The target is a deoxynucleoside kinase-like protein from Thrips palmi: MALAWLSRQPWYNKAAVKQPVIVYIEGNIGVGKSTLLKKLEEKGYLVVQEPVSQWTNYHGINFLELYSQDMQKWAFTFQSMVLSTLWQTQLEAIQQENPVIIAERSLHSVVKMFAKTQKDAGFMNEEQYVLLDNTAKTMVSQYKRKEYFIYLRGSATTAYQRIQQRARDEENTLSKDYIQQLHLILDNWMENEPGLHAVVDATGSPETVQQQVIEALGQLPS

Our starting binder is a nanobody: QLQLVETGGGLVKPGGSLRLSCVVSGFKFSSAYLAWVRQAPGKELEWVSSITVLTGTTYYEDSVKGRFTISTDNAKNTLYLQMSSLKPEDTAVYYCARYYIGFSAGDYWGQGTQVTVSS

Let's look at the site, numbering each chain sequentially rather than by antibody convention. The binder's CDR3 loop reaches among the target's Trp55, Leu64, Tyr67, Phe78 and Tyr178. CDR1 meets target Gln69 and Asp70, CDR2 rests against target Phe123, and the framework lies along the target's stretch from Tyr160 to Asp177.

Every structure and binding effect here comes from computation, not from laboratory measurement. We compare each design with the best so far, which we call the reference.

## Design 1: position 28

We begin with p.Lys28Ser in CDR1. The lysine forms a salt bridge with target Asp70 and a backbone hydrogen bond with Gln69. The bottom line is poorer predicted binding, so the start remains our reference. The variant cannot be placed reliably on the target, but losing the charge pair is a plausible cause.

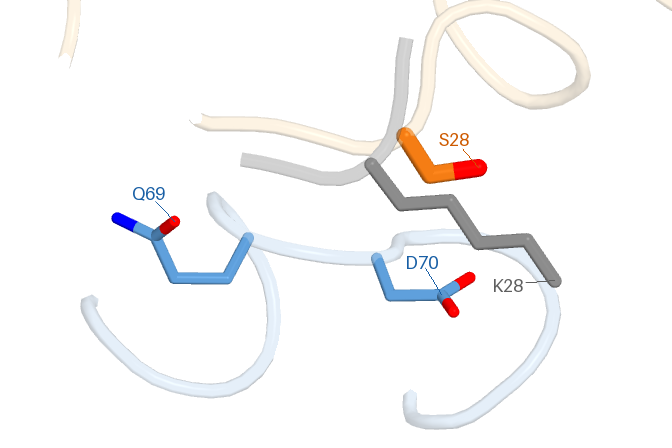
Here p.Lys28Ser appears with the old side chain in gray, the new in orange, and target Gln69 and Asp70 in blue. The close-ups each come from a single predicted structure, whose polar contacts are dashed; the description keeps to bonds found in a majority of the models.

## Design 2: positions 27 and 101

Next comes p.Phe27Val + p.Ile101Phe. In CDR1, Phe27 leans on target Gln69. In CDR3, Ile101 nestles against target Thr117, Gln118 and Phe123. This variant is predicted to bind far worse, and we set it aside. Its docking is uncertain. Lost CDR1 packing or crowding at 101 could be responsible, and we cannot separate them.

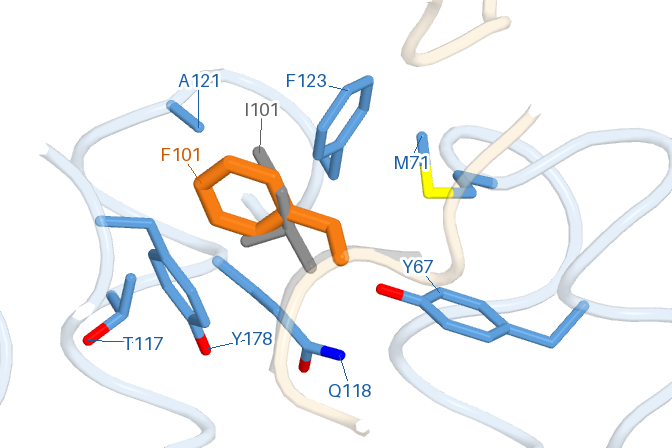
The p.Ile101Phe replacement is shown among target Tyr67, Thr117, Gln118 and Phe123.

## Design 3: position 52

In CDR2, p.Thr52Ile replaces a threonine that touches target Phe123. Relative to the reference, it makes a better binder in the prediction, and we carry it forward. Ile52 now packs against target Ala121, as does binder Ile101, although binder Tyr59 loses its hydrogen bond to target Gln181. A fully nonpolar side chain probably suits this greasy patch better than a hydroxyl does.

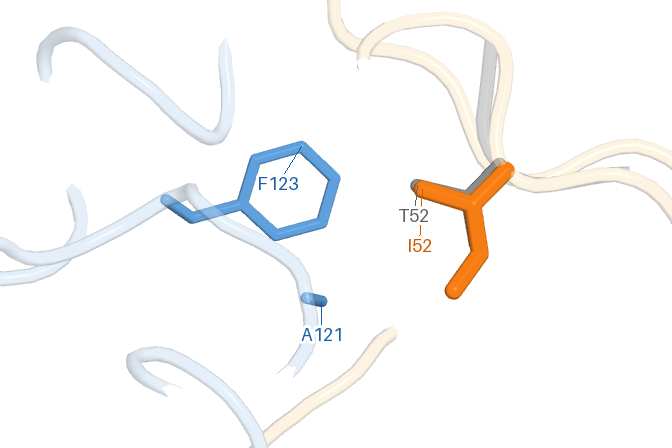
We see p.Thr52Ile beside target Ala121 and Phe123.

## Design 4: position 59

Still in CDR2, p.Tyr59Ala removes a ring that lies against target Asp177. The upshot is improved predicted binding, so Ala59 joins Ile52 in the reference. Alanine still touches Asp177. Binder Tyr33 and Ser50 lose hydrogen bonds to that aspartate, while the backbone of binder Gly102 gains one to target Thr117. Perhaps shedding bulk lets CDR3 settle more comfortably.

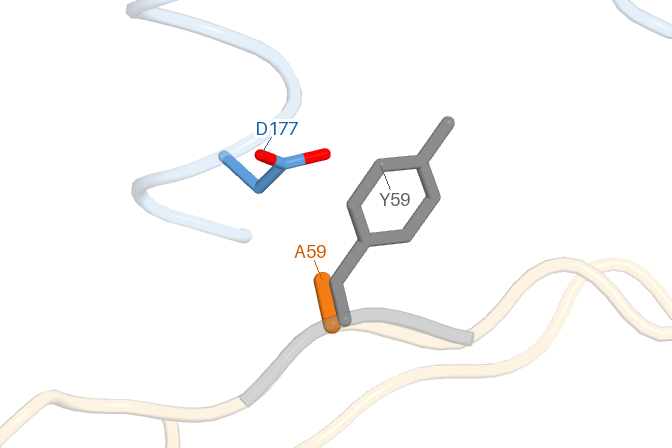
This view shows p.Tyr59Ala with target Asp177.

## Design 5: position 100

Now take p.Tyr100Leu in CDR3, where the tyrosine contacts target Leu64, Tyr67 and Ser68. The variant is expected to bind about as well, and the reference stands. Leucine keeps Tyr67 and Ser68 and trades Leu64 for Met71, so one hydrophobic contact seems to compensate for another.

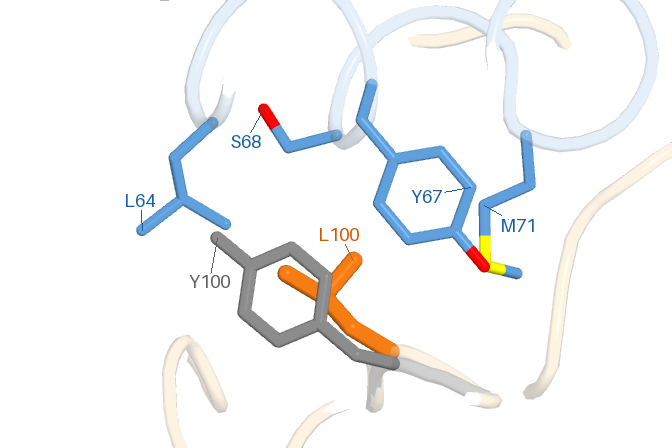
Target Leu64, Tyr67, Ser68 and Met71 are drawn around p.Tyr100Leu.

## Design 6: position 55

With p.Thr55Ile, we change a CDR2 threonine that only grazes target Ala121. Against the reference, this gives a poorer predicted binder, so threonine stays. Isoleucine sits more firmly on Ala121, but the bond between binder Gly102 and target Thr117 disappears. Extra packing here may come at the expense of how CDR3 sits.

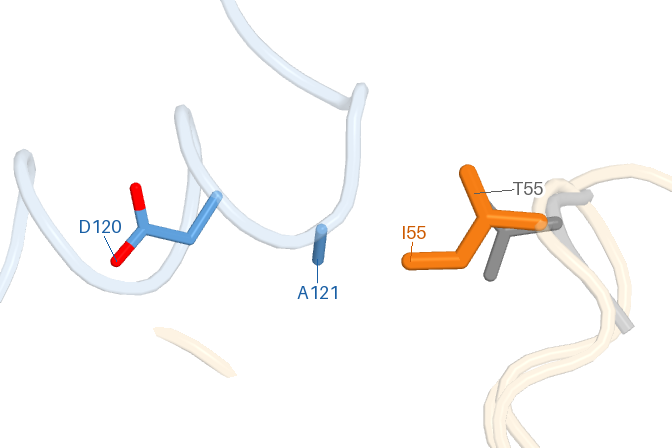
Here is p.Thr55Ile next to target Asp120 and Ala121.

## Design 7: position 99

The replacement p.Tyr99Thr shortens a CDR3 side chain lying along target Thr173, Leu174 and Ser175. The net result is essentially unchanged predicted binding, and we keep the reference. Threonine makes only glancing contact with target Met71, Thr173 and Ser175, which suggests that the ring's packing contributes little overall.

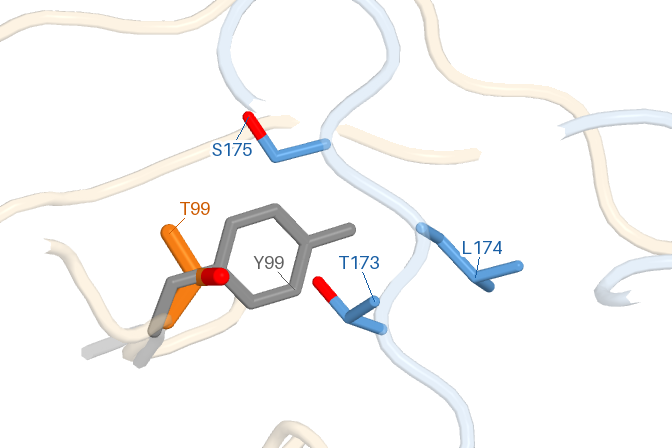
The p.Tyr99Thr replacement appears alongside target Thr173, Leu174 and Ser175.

## Design 8: position 105

Consider p.Ala105Leu, at a CDR3 alanine that brushes target Asn172 and Leu174 in the reference. The variant is modelled as binding about equally well and is not kept. Leucine merely skims target Glu171, so the added bulk apparently finds no pocket to fill.

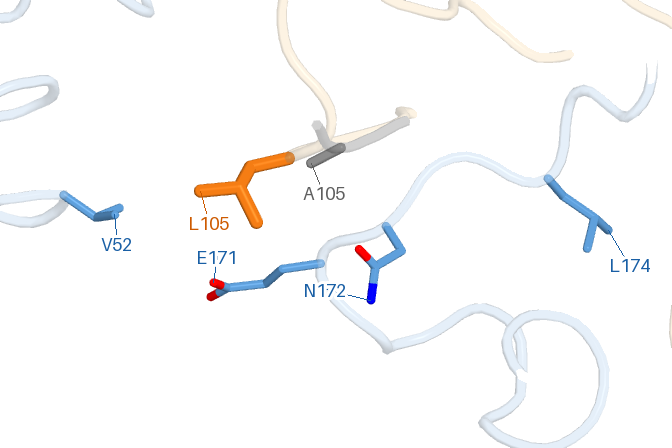
We see p.Ala105Leu with target Val52, Glu171, Asn172 and Leu174.

## Design 9: position 103

In CDR3, p.Phe103Thr replaces a ring seated against target Trp55, Leu64 and Phe78. Compared with the reference, it makes a poorer binder by computation, so phenylalanine stays. Threonine touches target Tyr67 and Phe78 and keeps the backbone bond to Tyr178, but no longer reaches Trp55 or Leu64. A small polar group probably underfills this hydrophobic pocket.

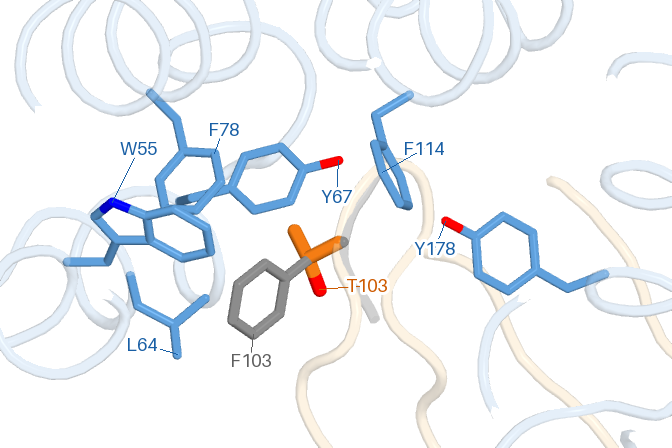
This close-up shows p.Phe103Thr among target Trp55, Leu64, Tyr67, Phe78 and Tyr178.

## Design 10: positions 100 and 102

Here we have p.Tyr100Asn + p.Gly102Arg. Tyr100 rests on target Leu64, Tyr67 and Ser68, while the Gly102 backbone bonds to target Gln79, Thr117 and Tyr178. The bottom line on this pair is poorer predicted binding, and neither is kept.

Asn100 retains only Tyr67. Arg102 gains aromatic packing and a salt bridge to target Glu50, but loses the Gln79 and Thr117 bonds and approaches target Arg105. Charge repulsion and lost contacts at both positions may outweigh the gains.

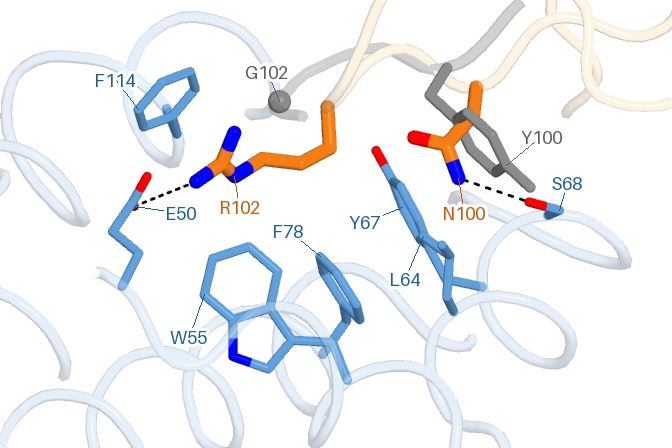
The pair p.Tyr100Asn + p.Gly102Arg is shown with target Glu50, Trp55, Tyr67, Phe78 and Phe114.

## Design 11: positions 101 and 106

Another CDR3 pair is p.Ile101Tyr + p.Gly106Leu. Ile101 fits against target Thr117, Gln118, Ala121 and Phe123, and Gly106 lightly touches the target loop from Asn172 to Leu174. The variant is predicted to bind far worse, leaving the reference in place. We have no trustworthy arrangement to inspect, though either larger side chain could crowd the interface.

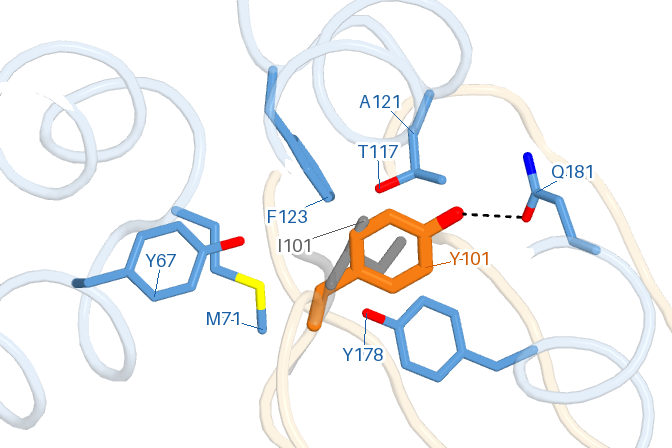
Target Tyr67, Thr117, Ala121 and Phe123 are drawn with p.Ile101Tyr.

## Design 12: position 106

On its own, p.Gly106Lys changes that same glycine beside target Asn172, Thr173 and Leu174. Relative to the reference, it makes a far poorer predicted binder, so glycine stays. Lysine just grazes Asn172. Elsewhere, binder Gly102 and Phe103 lose backbone bonds to target Thr117 and Tyr178, respectively. Glycine likely allows a loop shape or close approach that supports those bonds, so a residue can matter while touching very little.

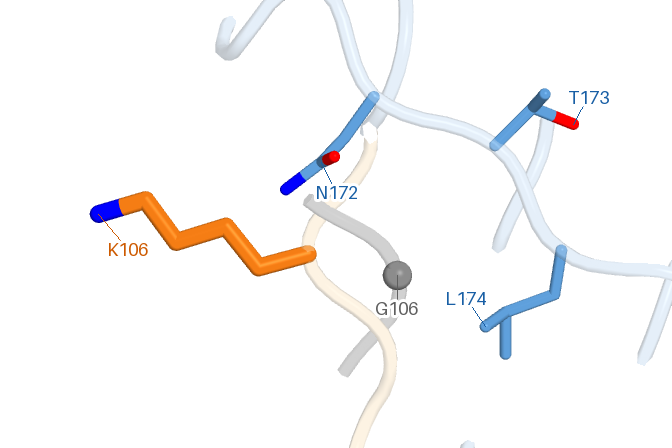
Here is p.Gly106Lys beside target Asn172, Thr173 and Leu174.

## Design 13: positions 52 and 100

Now we combine p.Ile52Leu + p.Tyr100Leu. Ile52 touches target Ala121, and Tyr100 touches target Leu64, Tyr67 and Ser68. The upshot is improved predicted binding, and this becomes the reference.

Leu52 spans target Ala121 and Phe123, Leu100 meets target Ser68 and Met71, and binder Tyr33 gains packing against target Ser175 and Tyr178. Since p.Tyr100Leu alone makes little difference, the benefit plausibly comes from Leu52's broader fit, either alone or together with Leu100.

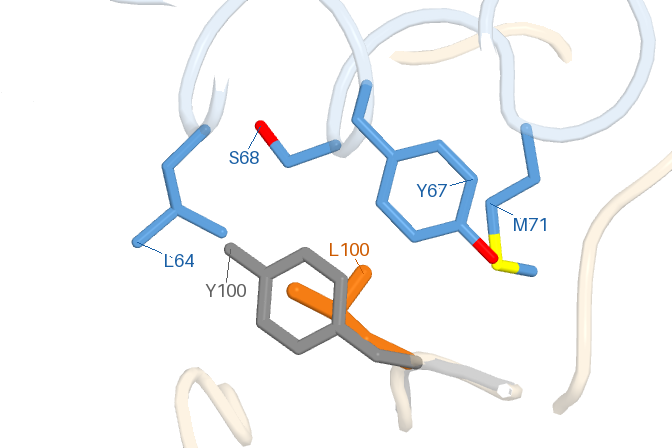
We see p.Tyr100Leu with target Leu64, Tyr67, Ser68 and Met71.

## Design 14: positions 100 and 102

Take p.Leu100Val + p.Gly102Phe. Leu100 contacts target Ser68 and Met71, and the Gly102 backbone bonds to target Gln79, Thr117 and Tyr178. This variant is expected to bind far worse, and we keep the reference. Val100 touches target Tyr67 and Ser68. Phe102 packs among target Trp55, Phe78, Gln79 and Phe114, but its backbone bonds are gone. Their loss may explain the drop, although valine could share the blame.

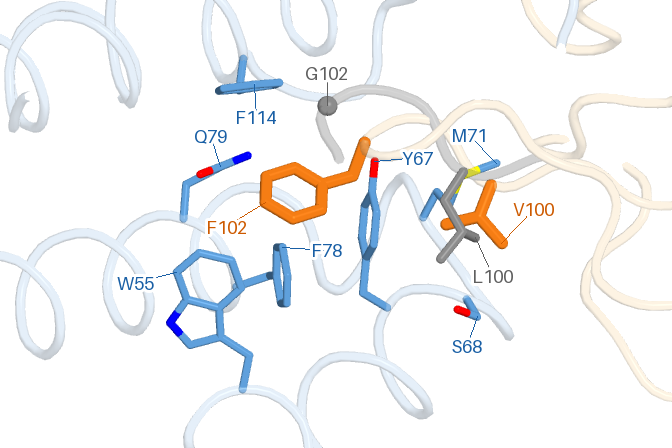
The pair p.Leu100Val + p.Gly102Phe appears among target Trp55, Tyr67, Ser68, Phe78, Gln79 and Phe114.

## What the predictions favor

The best overall is design 13, which differs from the start by p.Thr52Leu + p.Tyr59Ala + p.Tyr100Leu and is predicted to bind far better: QLQLVETGGGLVKPGGSLRLSCVVSGFKFSSAYLAWVRQAPGKELEWVSSILVLTGTTAYEDSVKGRFTISTDNAKNTLYLQMSSLKPEDTAVYYCARYLIGFSAGDYWGQGTQVTVSS

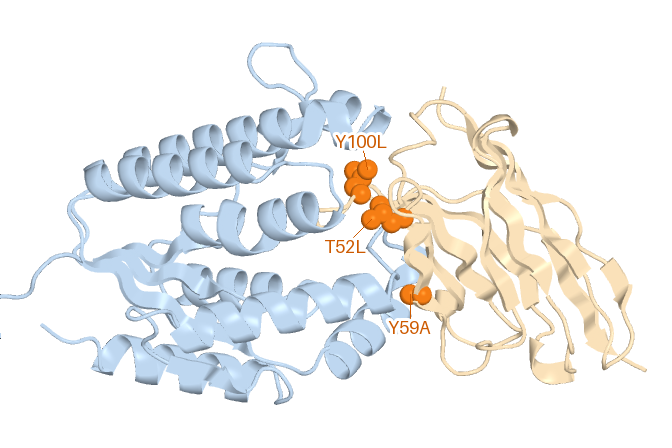
The whole complex shows the target in pale blue and the binder in pale orange, with side chains that differ from the start as orange spheres.

So what does this target want? The predictions favor a closely fitted CDR3, with Ile101 against the target's Thr117 to Phe123 patch, Gly102 bonding through its backbone, a large hydrophobic ring at 103 and glycine at 106. Every design that enlarges 101, 102 or 106 fares worse, though only 106 is tested alone.

In CDR2, they favor an aliphatic side chain at 52, a small one at 59, and threonine over isoleucine at 55. In CDR1, they favor keeping Lys28 near target Asp70. Framework Leu45 and Trp47 also contact the target, but remain untested. Binder positions 99, 100 and 105 are more forgiving, accepting threonine, leucine and leucine, respectively. Above all, the predictions argue against adding bulk or charge at the cost of CDR3's backbone hydrogen bonds.